# Varying a nanobody against a Bacteroidota transcriptional regulator

The target is a transcriptional regulator from Bacteroidota, possibly a single domain of it.

Target sequence: MDRHWNTEKLNKYLSRIDGAIMAGKYNLAVKLAHRCLKQYYASFIKLYDVPLEQLQPDNVRYMAITICRYLNSYFRKCGIPYSERRLMFISLVSNVIFIATMNLYDSRDDYLADKAMATYARENVGSIISYMMRYFS

Starting nanobody, numbered sequentially along the chain: QVQLQESGGGLVEAGGSLRLSCLGSGLYSSLTAVGWFRQAPGKEREFVASISRSGGYTNYADSVKGRFTISRDNAKNTVYLQMSSLKPEDTAVYYCAGLTPSRDLVWGQGTQVTVSS

Predicted complex (target, then binder):
Amino acid sequence: MDRHWNTEKLNKYLSRIDGAIMAGKYNLAVKLAHRCLKQYYASFIKLYDVPLEQLQPDNVRYMAITICRYLNSYFRKCGIPYSERRLMFISLVSNVIFIATMNLYDSRDDYLADKAMATYARENVGSIISYMMRYFS
Amino acid sequence: QVQLQESGGGLVEAGGSLRLSCLGSGLYSSLTAVGWFRQAPGKEREFVASISRSGGYTNYADSVKGRFTISRDNAKNTVYLQMSSLKPEDTAVYYCAGLTPSRDLVWGQGTQVTVSS
Repeated sequence: MDRHWNTEKLNKYLSRIDGAIMAGKYNLAVKLAHRCLKQYYASFIKLYDVPLEQLQPDNVRYMAITICRYLNSYFRKCGIPYSERRLMFISLVSNVIFIATMNLYDSRDDYLADKAMATYARENVGSIISYMMRYFS
Repeated sequence: QVQLQESGGGLVEAGGSLRLSCLGSGLYSSLTAVGWFRQAPGKEREFVASISRSGGYTNYADSVKGRFTISRDNAKNTVYLQMSSLKPEDTAVYYCAGLTPSRDLVWGQGTQVTVSS
């Protein structure tokens, strides 16, 4: 569904990730966190007509860079106080989650997510989407 | 600050049923998921089932799928484990556990379930 995200939709994803963590399914938790972030970014890009110079919409790393450029321009245009470093962290964290997920697909036996990585992914996905929803409800 | 209290354990014949309850108090509403683990004699504690805060998402260990059902009543701060088609290998101490926001587990004291053949 392409409808803009709300707290209920975010909480459904976070609940699935938390259930995976509780069950010790850390690879699944990381994959679900990545899927959550990817779907949010894709929905955001579509809903706000965020300009894409590179057509790779299912690449979370590219989406994050594109969205952070859009947020920087939007906050400056609207006179909203913001932290450029916070936007840099959003882009960096999205890349960490992307790489962790790709390692799970590419190096199945050599890379296994642990509780620390699953927790990192879960906390940061929640933080990023909650932050953006404060401005784009 | 979270307290979990199990009840409903006991002795039951193979093929029988039991319902375990886990009553939460204190900062119970802060838990993001609640569930059950079990520890059989001489074995490591293992995951059994969990349910999310909203009740919308459940997880089960493969060994109990189709036989056990987890549910919750948020008005009563209680999580239930309905166990059916019990087998002697289900004999264990069953622990209620809660997942904190920091992804640590808090534990109850345990309740014994014994399935006689």

All structures here are computed, and every gain or loss in binding is a prediction rather than a measurement.

## The CDR loops along the target's S15–M22 stretch

The first mutant combines V34P, S50E, S52Y and Y57F, and takes a large predicted loss against the starting template. In the template, the binder's V34 and S50 lie by target M22, while its S52 grazes target S15 and its Y57 rests against target K12, S15 and R16. The mutant cannot be placed reliably. Proline may distort the backbone, or the larger side chains may crowd the helix, but the causes cannot be separated.

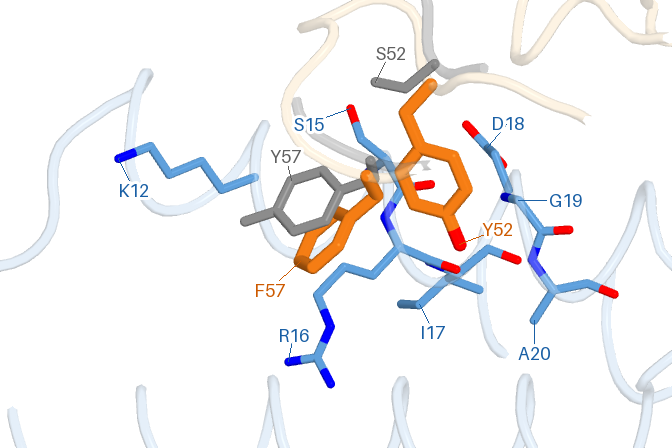
S52Y and Y57F are laid onto the earlier pose near target K12, S15 and R16, with old side chains gray, new ones orange and target residues blue. Throughout, dashed lines are the polar contacts of just the one model drawn; some don't hold up in repeat predictions, and the text doesn't count them.

A33G, G35S, Y57F and R103D together also give a large predicted loss. Binder positions 33 and 35 only skim target M22, but R103 in CDR3 forms a salt bridge with target D18 and lies along target I21, T119 and R122. Aspartate would put a negative charge near D18 and shorten that reach. This is only one possible cause, as the mutant has no dependable pose.

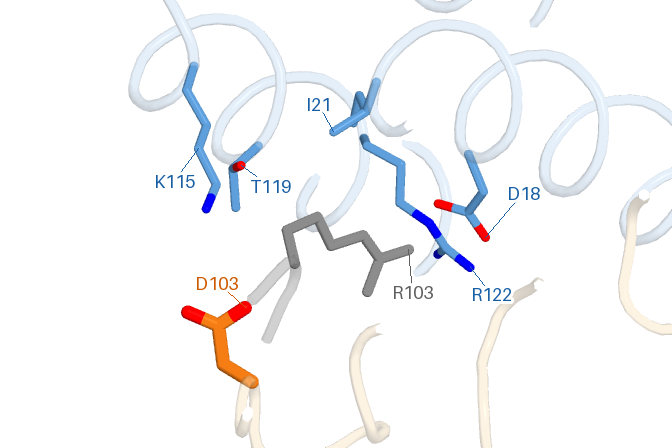
R103D is overlaid on the earlier pose beside target D18, I21, K115, T119 and R122.

On its own, S50L brings a predicted loss. The small CDR2 serine sits against target M22, and with leucine the binding arrangement becomes uncertain. Leucine is normally a good partner for methionine, so the likely problem is lack of room.

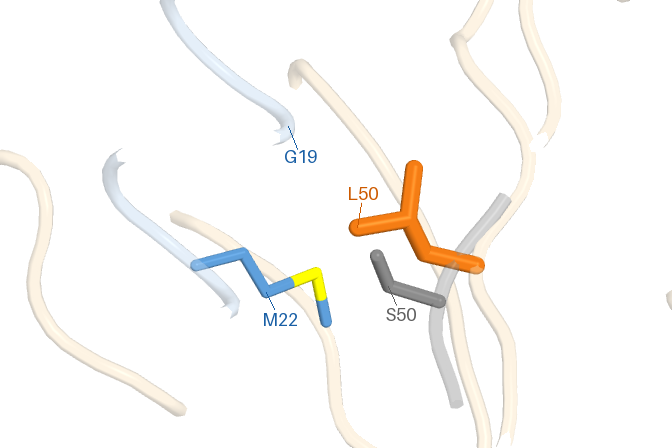
S50L is shown with target G19 and M22.

Pairing G98D with L99F in CDR3 produces a large predicted loss. The template's G98 lightly brushes target M22, and its L99 leans on target D18 and M22. No credible complex emerges for the mutant. Either a new charge beside the nonpolar methionine or a bulky ring could be responsible.

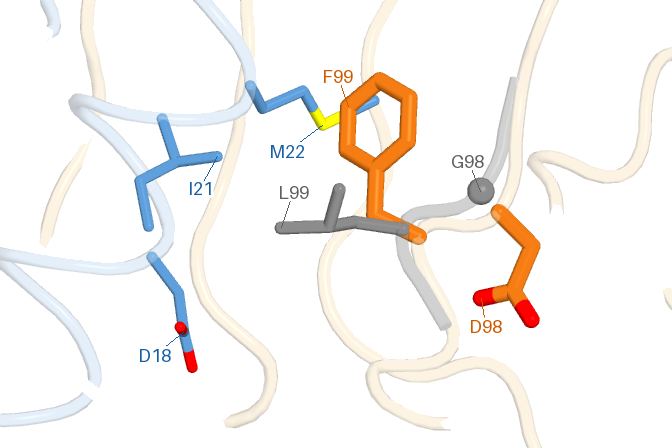
G98D and L99F are superimposed on the earlier pose next to target D18, I21 and M22.

With T32I, S52R, S102T and R103K, the predicted loss is again large, and the pose is unresolved. Isoleucine lacks the hydroxyl with which binder T32 can hydrogen-bond to target D18. Lysine keeps the charge of binder R103 but not its flat, branched tip. Binder S52 and S102 had only marginal contact, with target S15 and T119 respectively. No single mutation can be blamed.

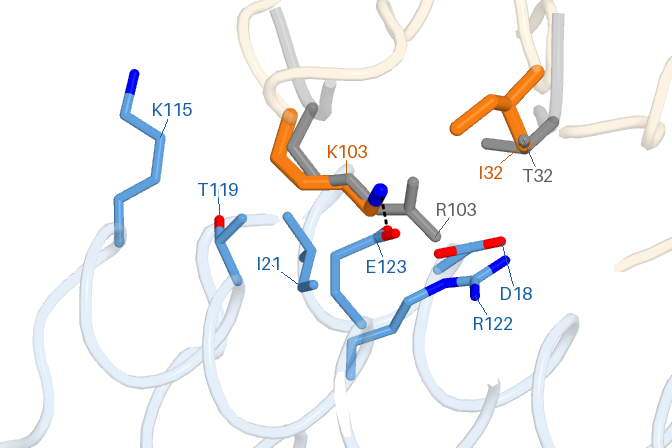
R103K and T32I appear with target D18, I21, K115, T119, R122 and E123.

The mutant carrying T32I and G35S shows a large predicted loss as well. It gives up the hydroxyl facing target D18 and adds a side chain where the binder's glycine just reaches target M22. Without a trustworthy pose, either change remains a suspect.

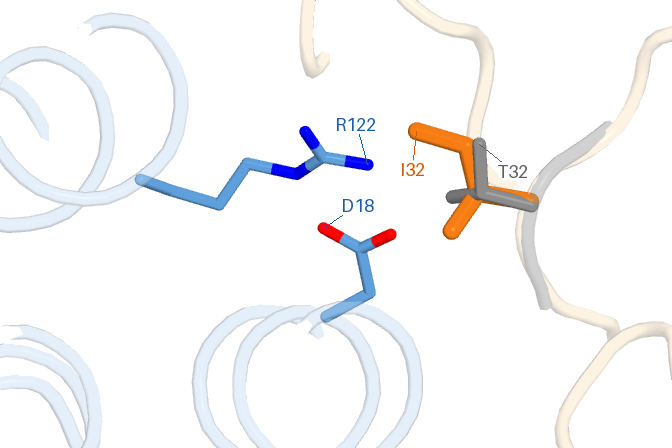
T32I is placed on the earlier pose near target D18 and R122.

## CDR2 and the arginine in CDR3

G55N yields a predicted gain. The binder's glycine had no stable contact with the target, whereas asparagine hydrogen-bonds to the backbone of target N11 and to target S15. Nearby, binder S52 also acquires a hydrogen bond to S15. A polar side chain here seems to fasten CDR2 to a polar part of the helix. This mutant becomes the template.

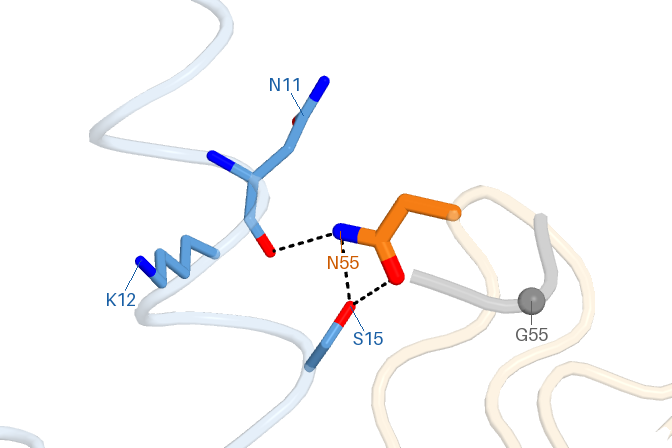
G55N is shown by target N11, K12 and S15, with the old binder laid onto the new pose.

Adding N59F and R103F gives a further predicted gain. In the template, binder N59 meets only target G19. Phenylalanine spreads across target G19, A20, A23, K25 and L28, where glycine and alanines plausibly leave space for a flat ring.

At binder position 103, phenylalanine gives up the salt bridges that arginine makes in this template with target D18 and E123, but it also removes a positive charge from beside target R122. The ring lies against target I21, T119, R122 and E123, and the backbone hydrogen bond to target K115 survives. The gain belongs to the pair, and both mutations enter the template.

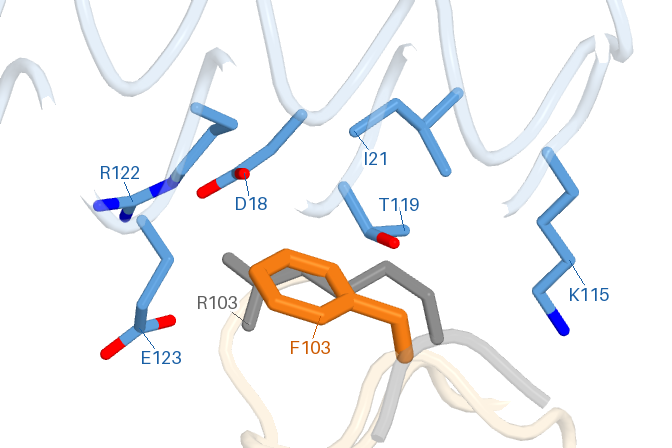
R103F is seen among target D18, I21, K115, T119, R122 and E123.

## Around CDR1 and target D18

G35S, now made alone, causes a large predicted loss and leaves no convincing pose. The glycine's faint contact with target M22 does little to explain this. Perhaps even a small side chain disturbs the tight space there or the nanobody's own fold. G35S may have been enough to account for the losses of both earlier mutants that contained it, so those say little about their other mutations.

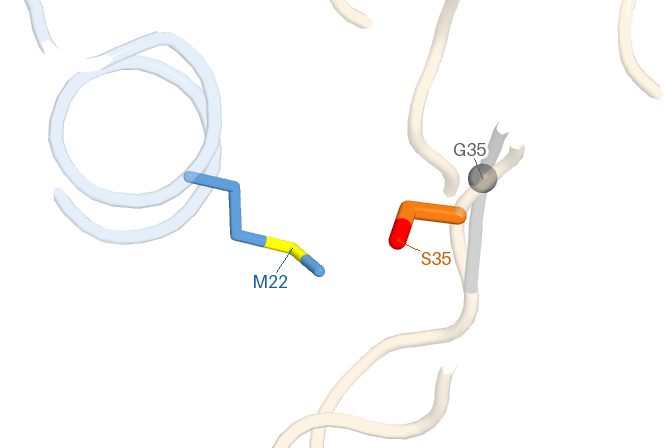
G35S is shown next to target M22.

Next come T32S, A33M, N55S and F103R, which together make a predicted gain. Binder T32 has only slight contact with target D18 in this template, and serine forms a hydrogen bond to it. Binder A33 hardly reached target M22, while the long, flexible methionine settles against target D18, G19 and M22.

Serine at binder position 55 keeps the hydrogen bond to target S15. The restored R103 regains its salt bridge with target D18, along with its unfavorable closeness to target R122. Fuller coverage by M33 is an appealing explanation, but no mutant isolates it. All four mutations are carried into the new template.

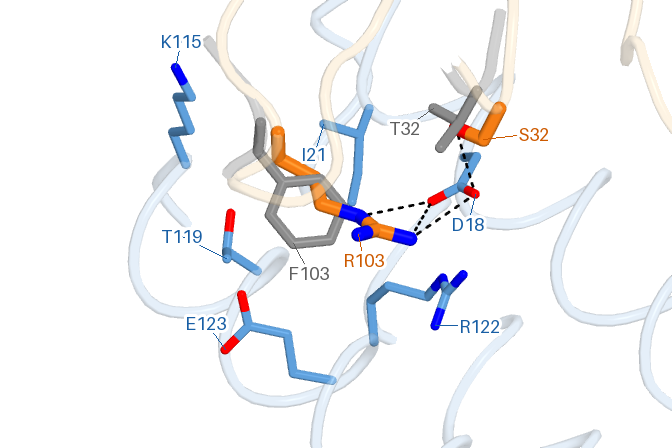
F103R and T32S are drawn with target D18, I21, K115, T119, R122 and E123.

A large predicted loss follows from M33I, S52L, L99I and R103Y, and the mutant finds no reliable position on the target. Binder M33 and L99 both contact target D18 and M22, and isoleucine, which branches close to the backbone, may fit that surface poorly. Leucine cannot make the hydrogen bond from binder S52 to target S15, and tyrosine cannot make the salt bridge from binder R103 to D18. Their separate costs are unknown.

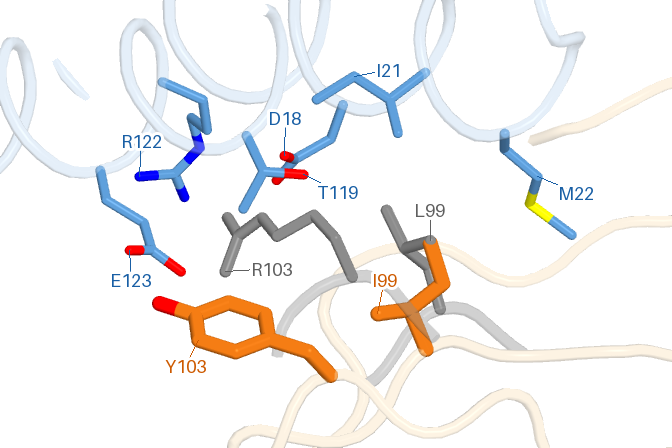
R103Y and L99I are set on the earlier pose near target D18, I21, M22, T119, R122 and E123.

## CDR3 and the surroundings of target M22

V34W with S102Q results in a predicted loss. Both before and after, binder position 34 only grazes target M22, and binder position 102 only grazes target T119. The larger side chains add no real interface, and the contacts do not explain the loss.

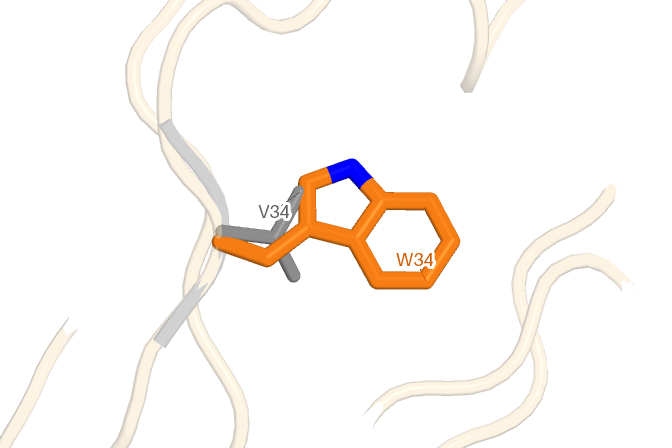
V34W is shown with no target residue close enough to be drawn.

L99S and R103F together leave predicted binding essentially unchanged. Serine withdraws from the leucine's contact with target D18 and scarcely reaches target M22, and binder S50 also loses its contact with M22. F103 again trades the salt bridge for ring contacts that include target E123. In this setting the leucine appears dispensable, but with no gain the template is kept.

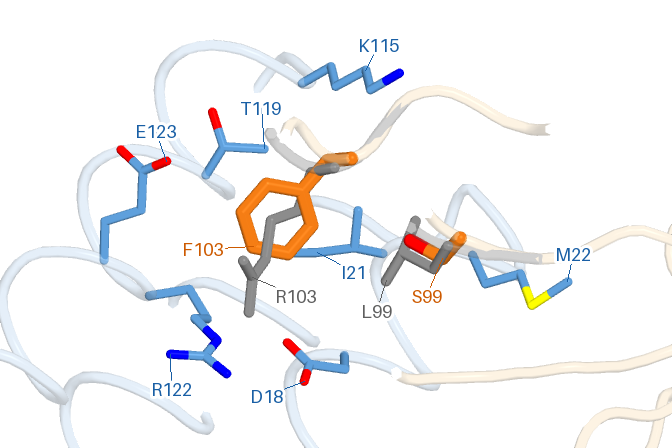
R103F and L99S appear beside target D18, I21, M22, K115, T119, R122 and E123.

For R103F alone, the prediction is also about level with the template, which therefore keeps its arginine. Both side chains lie against target I21, T119 and R122, and the backbone bond to target K115 persists. Losing the salt bridge to target D18 may be offset by the contact with target E123 and by relief of repulsion from R122. This suggests that N59F drove the earlier paired gain, although that template was different.

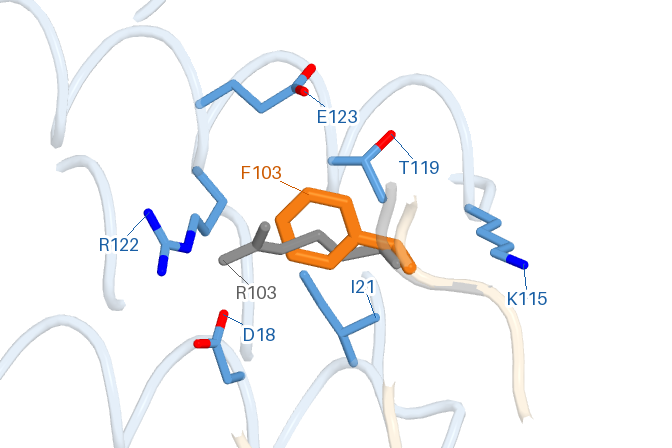
R103F is shown amid target D18, I21, K115, T119, R122 and E123.

Combining A97P and D104H leads to a large predicted loss. Proline makes fuller contact with target M22 than alanine did, but histidine loses the salt bridge from binder D104 to target K115. Binder S50 and L99 also come away from M22, and binder R103 from target I21. The spread of these changes suggests that CDR3 shifts, whether through proline's rigidity, the missing charge pair or both.

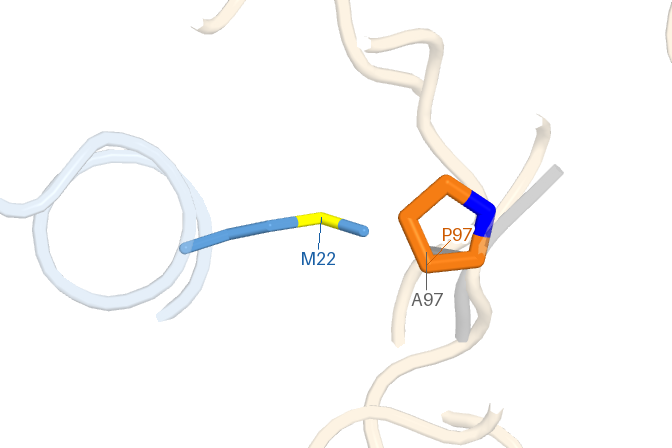
A97P is shown beside target M22.

## The complete interface

The best design is the template carrying T32S, A33M, G55S and N59F relative to the start. It shows a large predicted gain over the starting nanobody, and its interface is modelled with confidence.

Final sequence: QVQLQESGGGLVEAGGSLRLSCLGSGLYSSLSMVGWFRQAPGKEREFVASISRSSGYTFYADSVKGRFTISRDNAKNTVYLQMSSLKPEDTAVYYCAGLTPSRDLVWGQGTQVTVSS

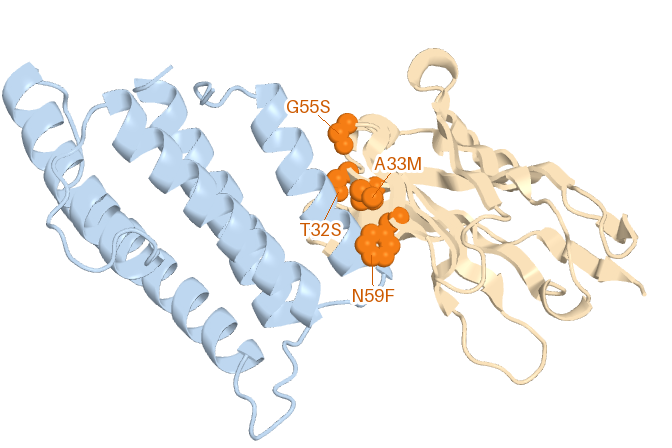
The final complex has the target in pale blue, the binder in pale orange and the side chains that differ from the start as orange spheres.

The predictions favor a binder that surrounds target M22 with nonpolar side chains, here M33, F37, F47, L99 and L105, while keeping its own positions 35 and 50 small. They also favor an aromatic ring at binder position 59 over target G19, A20, A23 and L28, although that change was never made alone.

Polar contacts flank this patch. Small hydrogen-bonding side chains at binder positions 52 and 55 suit target S15, with Y57 resting against target S15 and R16. In the best design, a hydroxyl at binder position 32 meets target D18, and an acidic residue at 104 pairs with target K115. Binder position 103 accepts arginine or phenylalanine about equally, apparently because either is large enough to cover target I21, T119 and R122.

The clearest things to avoid are serine in place of binder G35 and leucine in place of binder S50. Prolines at binder positions 34 and 97, tryptophan at 34, aspartate at 98 or 103 and removal of the D104 charge all call for caution, though each appeared only alongside other mutations.